# Reading a minibinder interface on a thioredoxin domain

The surface in question belongs to a thioredoxin domain-containing protein from Alkalibacterium. It takes in a strand, a turn and a helix near the end of the chain, along with neighbouring loops, and mixes hydrophobic side chains with charged ones. A 70-residue helical minibinder lies across it.

Target sequence: MDTSEIKNEKVTTEGGIHYGKQDAPIKVVEFLNLRCPHCKTWWDNASPILEDHVNNGQVERIIKLYNKDKESLRSGNILHDYIEYEDTDRAMEDIHFYIEHQEEWGSLSEDELGEYAKDKRGASKQDNTLEANKIIEETQRTNVLFVPTVVIEDYIVDANTLKEEIASIIEAKMDRDRENRKPNEF

Starting binder sequence: VNDERRRKNTTEEESERAARAFYARQRAELLRVFERVKGGSPEEKAEAFAAERRRQSRELRRLEERYDLP

Predicted complex (target, then binder):
Amino acid sequence: MDTSEIKNEKVTTEGGIHYGKQDAPIKVVEFLNLRCPHCKTWWDNASPILEDHVNNGQVERIIKLYNKDKESLRSGNILHDYIEYEDTDRAMEDIHFYIEHQEEWGSLSEDELGEYAKDKRGASKQDNTLEANKIIEETQRTNVLFVPTVVIEDYIVDANTLKEEIASIIEAKMDRDRENRKPNEF
Amino acid sequence: VNDERRRKNTTEEESERAARAFYARQRAELLRVFERVKGGSPEEKAEAFAAERRRQSRELRRLEERYDLP
Repeated sequence: MDTSEIKNEKVTTEGGIHYGKQDAPIKVVEFLNLRCPHCKTWWDNASPILEDHVNNGQVERIIKLYNKDKESLRSGNILHDYIEYEDTDRAMEDIHFYIEHQEEWGSLSEDELGEYAKDKRGASKQDNTLEANKIIEETQRTNVLFVPTVVIEDYIVDANTLKEEIASIIEAKMDRDRENRKPNEF
Repeated sequence: VNDERRRKNTTEEESERAARAFYARQRAELLRVFERVKGGSPEEKAEAFAAERRRQSRELRRLEERYDLP
């Protein structure tokens, strides 16, 4: 058995922070940790392209904050409890802020992280334990090994993705949709 | 090199170095793929990138077993 691959089971589109139209045809599922520097690399490289396609209704981003049991990710695991799942626009803005400012908070203690979140974002601790555990269970079921791991349709990318790689995946899906659709249907 | 294969709980510094080394190798190969297919259709490019990532996937699993990647 080849144990080096993500399992052929599709990653679910349930759970996480959903950003974009629910009926968007392309789901971009992003397993991230707020503390991981490679997740910042992914975020900075991919967000402009993804934002264009969120705005045109082609892409929905689904952010799954993975509480990976690793000491270097501990502060990210703590800050994941400060994400407000009930307000997705706010959640995305806060995720963006924390990713872009990892050096400010990455070494803070748990109490200092709570103060940081309050002072910088007006955020308070949430009870996100059930969501966090579902994501951990999904990574185990799908053999997602590390962050960032990003699933776009049947394609899997990470922090090293080229912009052309992302664009090619999205454009290939849009081309397939155009070929399958009759002209003059609404 | 048996010692490296048997150590699951490597230091954080070793894990970070292993991740960077993997990313550097992976990126170099993806850039070579791009140069080979840059005139192709979106589907041809997407499939070429995916094929390269599948070729690398066994190495990634071995690295994860040896080092605690992020």

All structures and binding effects here are computed, and none is measured. Each variant is built on the incumbent, the best design so far, and compared with it. Substitutions are always in the binder, and target residues are marked as such.

## Around target L162 and E165

Problem. Up, down or flat: where does predicted binding go after F49V and R54M?

Solution. Down. In the binder's third helix, F49 rests against target L162 and E165, while the shorter valine reaches only E165. M54 meets target E5, where the arginine had no lasting partner, and binder E47 ends up near the like-charged target D154. Lost hydrophobic cover over L162 is a plausible cost, though neither substitution is tested alone. The starting design remains the incumbent.

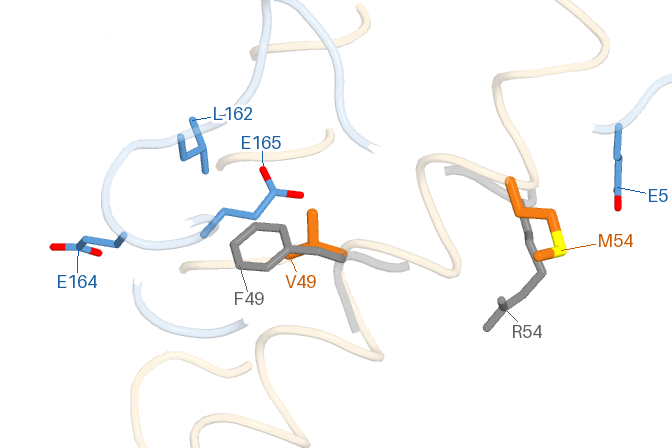
F49V and R54M near target E5, L162, E164 and E165, with old side chains gray, new ones orange and target residues blue. Throughout, dashed lines are the polar contacts of just the one model drawn; the description keeps to bonds found in a majority of the models.

Problem. Is the variant with E47M, F49M and D68E predicted to bind the target more strongly?

Solution. No, it appears comparable. Methionine at 49 is long enough to keep contact with target L162 and E165. M47 gives up the glutamate's hydrogen bond to target Y155 and only grazes that ring. In the binder's tail, E68 makes a backbone hydrogen bond to target K70, and binder E43 gains a salt bridge with target R176. Gains and losses may cancel, and the incumbent stays.

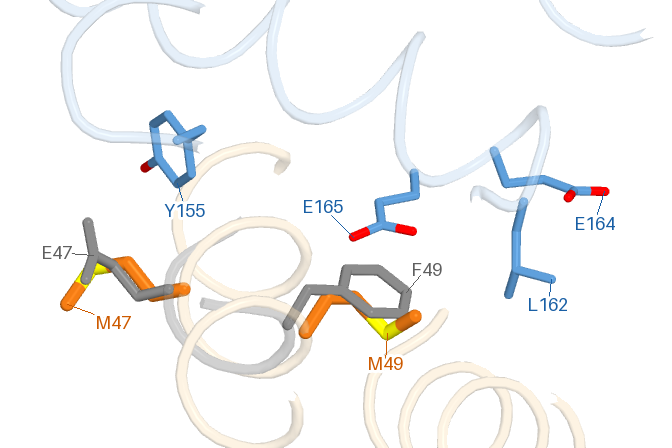
F49M and E47M beside target Y155, L162, E164 and E165.

Problem. Suppose F22I, L30A and L31M were present. Would the design be expected to become a poorer binder?

Solution. Yes, a far poorer one. All three lie in the second helix. Position 22 has no stable target contact with either side chain, and A30 and M31 still touch target L162, as both leucines did. However, binder Y23 loses its backbone hydrogen bond to target N160, and R27 stops leaning on that residue. The small alanine may support this helix less well, but the substitutions cannot be separated. None is kept.

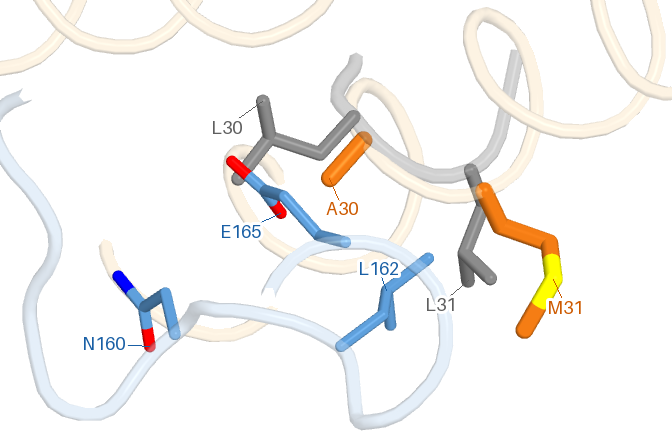
L30A and L31M near target N160, L162 and E165.

Problem. Does R53N leave predicted binding better or worse than the incumbent's?

Solution. Far worse. From the third helix, R53 lies along target V157 and forms salt bridges with target D158 and E165. Asparagine is short and neutral, so it should neither reach as far nor balance those acids. The variant cannot be placed reliably on the target, so its contacts are unknown. As a lone substitution, it suggests that R53 anchors the interface, and the arginine stays.

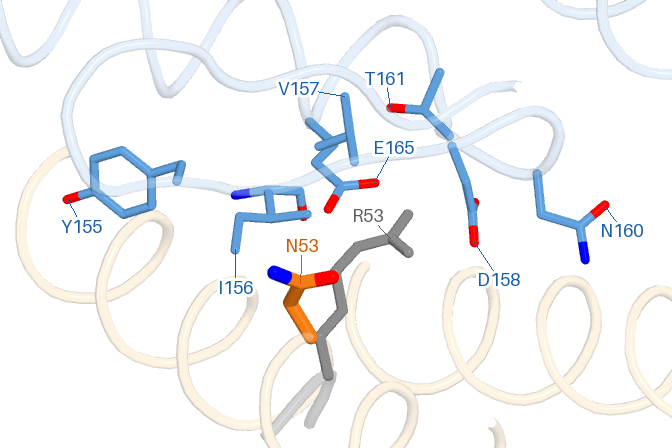
R53N, with the variant laid onto the earlier design's pose, among target residues including V157, D158 and E165.

Problem. Is modelled binding worse or better with Q26F, A46R and F49M?

Solution. Worse. F26 cannot make the glutamine's hydrogen bond to target N160. A46 fits against target Y155, S168 and I169, whereas the much larger arginine keeps Y155 and forms a salt bridge with target D154. The binder shifts, M49 only brushes target E165, and the hydrogen bond from binder E47 to target Y155 disappears. Since an earlier variant tolerated F49M, crowding at 46 or the loss at 26 is the likelier cause. The incumbent holds.

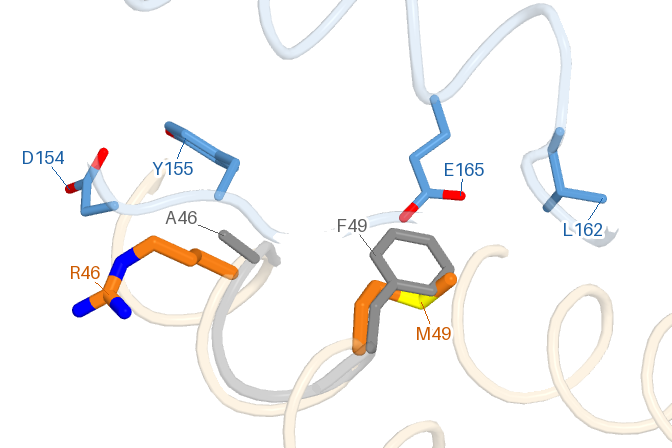
A46R and F49M near target D154, Y155, L162 and E165, with the old binder laid onto the new pose.

Problem. Do L30I and R61K send predicted binding up, down or nowhere?

Solution. Down. I30 still meets target L162, but binder F49 no longer does, and binder R27 loses its side-on contact with target N160. In the third helix, K61 finds no consistent partner where the arginine touched target T3. Isoleucine branches closer to the backbone than leucine and may disturb its neighbours, although the lysine could also contribute. Both substitutions are dropped.

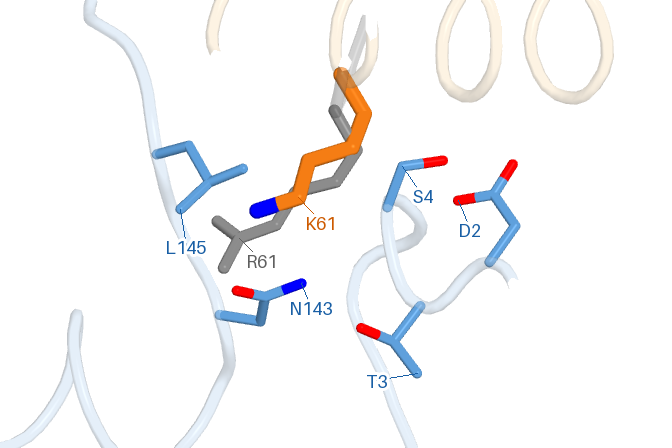
R61K near target D2, T3, S4, N143 and L145.

## The binder's tail and third helix

Problem. Is the P70D variant predicted to bind more strongly?

Solution. Yes, it appears to. Proline, the binder's last residue, offers a backbone hydrogen bond to target K68. Aspartate keeps it, forms a salt bridge with target K70, touches target C36 and L73, and makes a backbone-to-backbone hydrogen bond with target V147. An acid suits this lysine-bearing loop, and replacing proline frees a backbone NH, which probably helps the tail settle. Binder E12 and E16 also gain hydrogen bonds to target S72 and H38, respectively, while Q26 loses its bond to target N160. This variant becomes the incumbent.

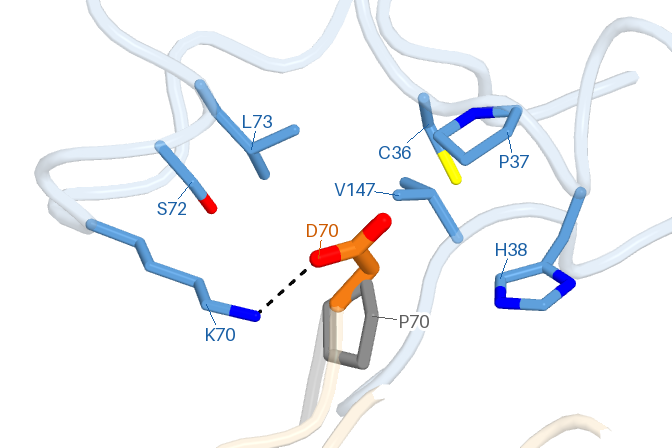
P70D among target residues including C36, K70, L73 and V147.

Problem. Suppose P42S, S57R and R61L were added. Would predicted binding become poorer?

Solution. No, it improves. S42 keeps the proline's contacts with target E171 and A172 and adds a hydrogen bond to E171. S57 had no regular partner, but arginine reaches the backbone of target T3, S4 and N143 and lies against target I6. Exposed backbone carbonyls are natural partners for its hydrogen-bond donors. R61 only skimmed target S4 and E5, whereas leucine settles against target S4 and the hydrophobic ring of F146. The credit cannot be divided, and all three substitutions enter the incumbent.

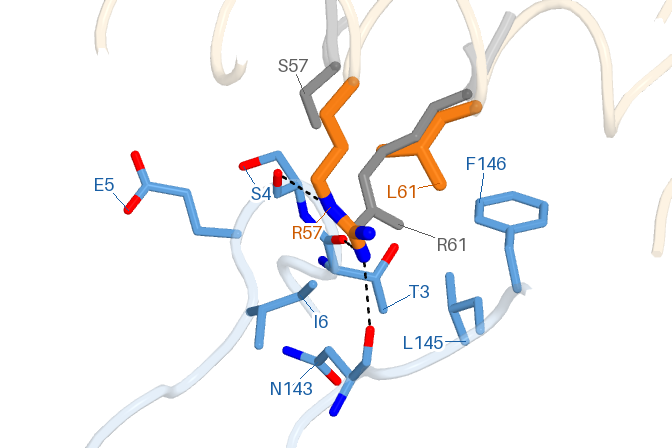
S57R and R61L near target residues including T3, S4, I6, N143 and F146.

Problem. Do R5D, K45Q and R58Y leave the binder better or worse off than the incumbent?

Solution. Neither; predicted binding looks about equal. Position 5 in the first helix and position 58 in the third have no persistent target contact before or after. Q45, like the lysine, just grazes target S168. These positions probably contribute little, and the incumbent is retained.

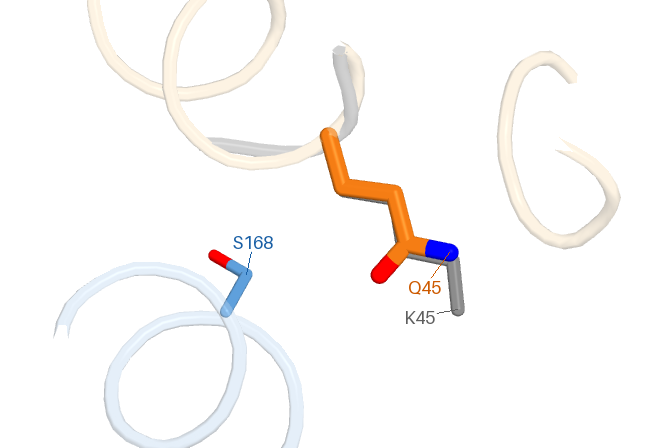
K45Q beside target S168.

Problem. Is computed binding worse or better with K45E?

Solution. Neither; it is essentially unchanged. Glutamate makes the same glancing contact with target S168, and binder S42 loses its hydrogen bond to target E171 at no evident cost. With positive, neutral and negative side chains all tolerated, charge seems unimportant at 45. K45 stays.

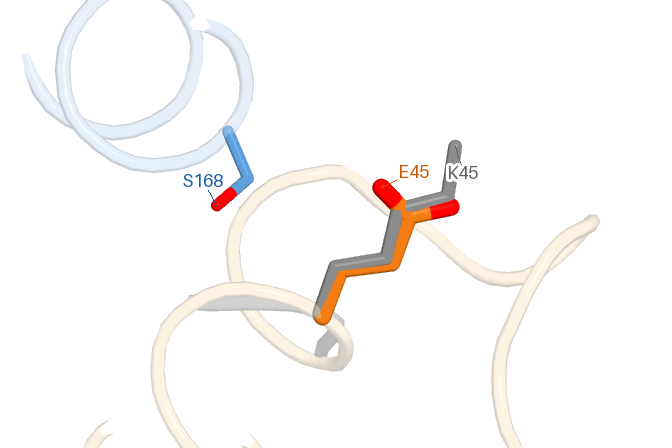
K45E beside target S168.

Problem. Up, down or flat: what is predicted for binding after L61Y?

Solution. Flat. Tyrosine keeps the leucine's contacts with target S4 and F146, adds target L145, and hydrogen-bonds to the backbone of target N143. Meanwhile, binder R57 loses its bonds to the backbone of target S4 and N143. The larger side chain seems to take over its neighbour's role without a net gain, so L61 remains.

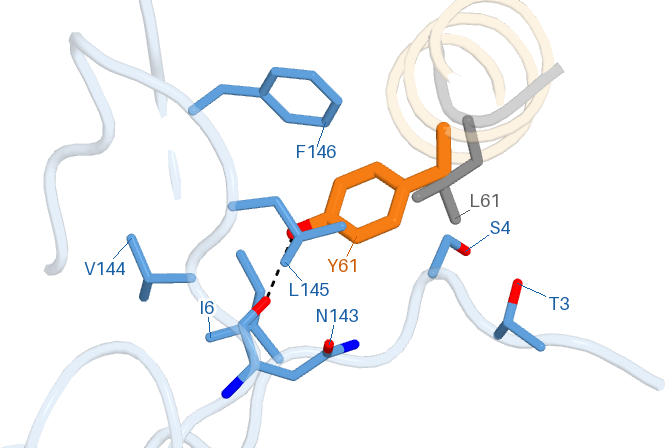
L61Y near target residues including S4, N143, L145 and F146.

## The second helix and the turn at target N160

Problem. Is the variant with Q26G and F34W predicted to bind more strongly?

Solution. Yes, it appears stronger. In the incumbent, Q26 hydrogen-bonds to target D158. Glycine gives that up and has only a faint contact with target N160, but binder Y23 now rests against D158 and hydrogen-bonds to it. Binder R27 also gains a bond to the backbone of target N160. W34 lies against target E164 as phenylalanine did, with a broader ring. Glycine may make room for Y23, or tryptophan may cover the surface better; the pair does not reveal which matters. Both are carried into the new incumbent.

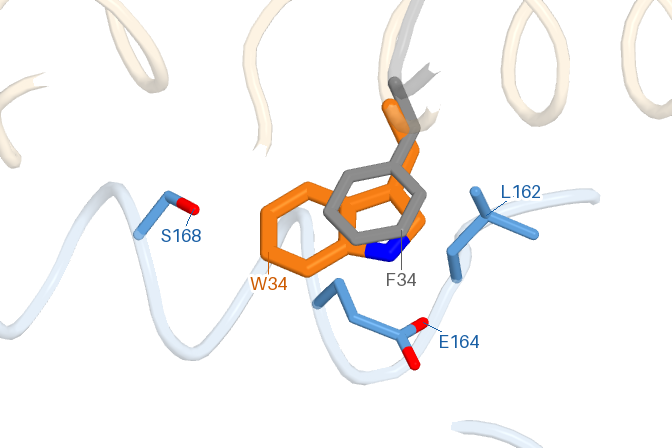
F34W near target L162, E164 and S168.

Problem. Suppose L30P were present. Would this make a poorer binder in the predictions?

Solution. Yes, a much poorer one. L30 touches target N160 and L162, and proline keeps only L162. Binder Y23 loses its hold on target D158, and R27 loses its bond to the backbone of target N160. Binder R53 gains a salt bridge with D158, evidently too little to compensate. Proline probably distorts the helix, and the poorer variants containing A30 and I30 also fit a preference for leucine's shape. L30 stays.

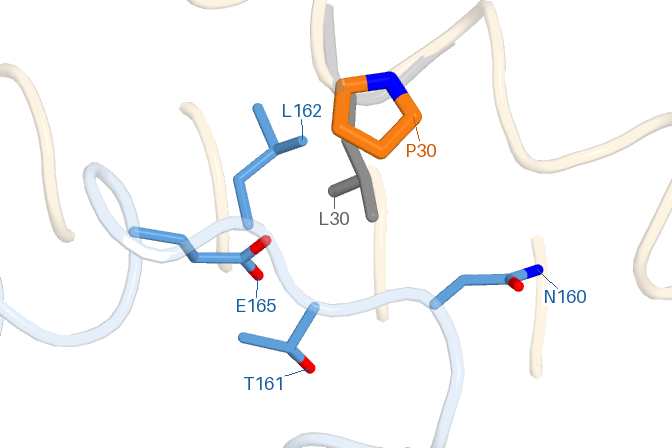
L30P near target N160, T161, L162 and E165.

Problem. Do Y23D, R27L and L31F leave predicted binding better or worse than the incumbent's?

Solution. Far worse. Y23 spreads over target H38, D158, A159 and N160. Aspartate hydrogen-bonds to H38 and keeps the backbone bond to N160, but loses the ring's packing and the bond to D158, whose charge it shares. L27 cannot reproduce the arginine's hydrogen bonds to the backbone of target N160 and T161. F31 still contacts target L162, while binder E16 and A19 lose touch with target H38. The losses at 23 and 27 are the likeliest causes, though neither is isolated. The incumbent stands.

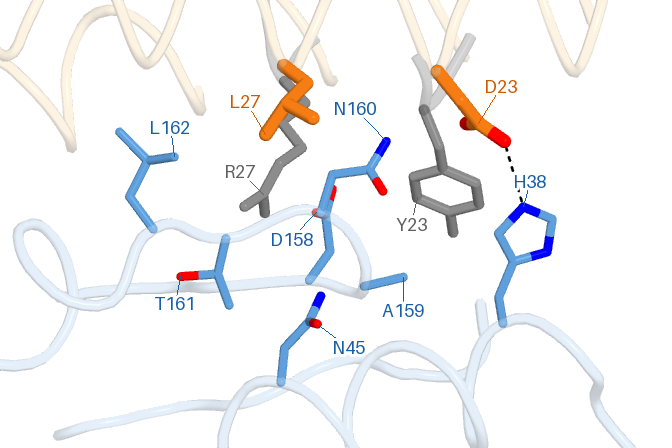
Y23D and R27L near target residues including H38, D158, N160 and T161.

Problem. Is predicted binding worse or better with L31Q?

Solution. Neither; it is about the same. Glutamine lies against target L162 much as leucine does, and binder K45 slips away from target S168. Position 31 apparently need not be hydrophobic, which hints that the earlier variants containing M31 and F31 suffered mainly from their other substitutions. L31 is retained.

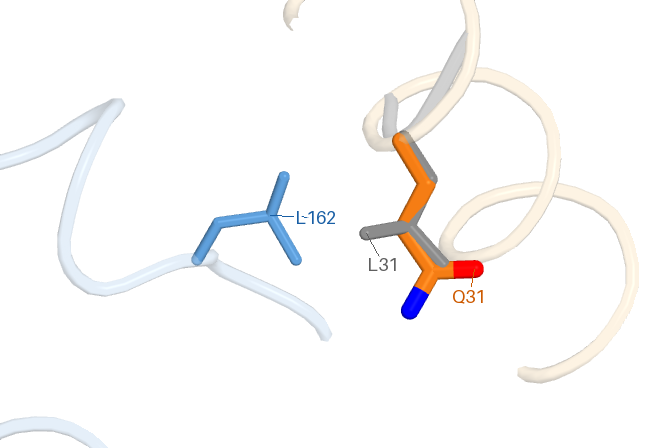
L31Q beside target L162.

## The interface as a whole

The best design carries Q26G, F34W, P42S, S57R, R61L and P70D. It is predicted to bind far better than the starting design, with a confidently modelled interface.

Final binder sequence: VNDERRRKNTTEEESERAARAFYARGRAELLRVWERVKGGSSEEKAEAFAAERRRQRRELLRLEERYDLD

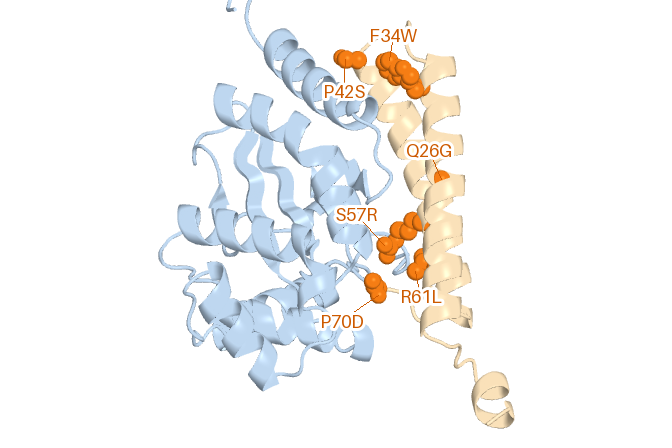
The whole final complex, with the target pale blue, the binder pale orange and side chains that differ from the start as orange spheres.

The predictions favor a long, positive side chain at binder position 53, facing target E165 and D158, and an acid at 70, beside target K70. Single substitutions support both. They also favor leucine at 30 and a large hydrophobic side chain at 49 over target L162, with Y23 and R27 supplying an aromatic face and hydrogen bonds along target D158 to T161.

On evidence from grouped substitutions, they favor a small residue at binder position 46, arginine at 57 to reach the target backbone, and the combination of G26 with W34. S42 arrives with the R57 gain, though its own contribution is unknown. Leucine or tyrosine at 61 suits target F146, and positions 31 and 45 show some latitude.

The changes to avoid, according to these predictions, are a short neutral residue at 53, proline at 30, and probably bulk at 46 or the removal of Y23 and R27. Added contacts that merely displace a neighbour's are not expected to help.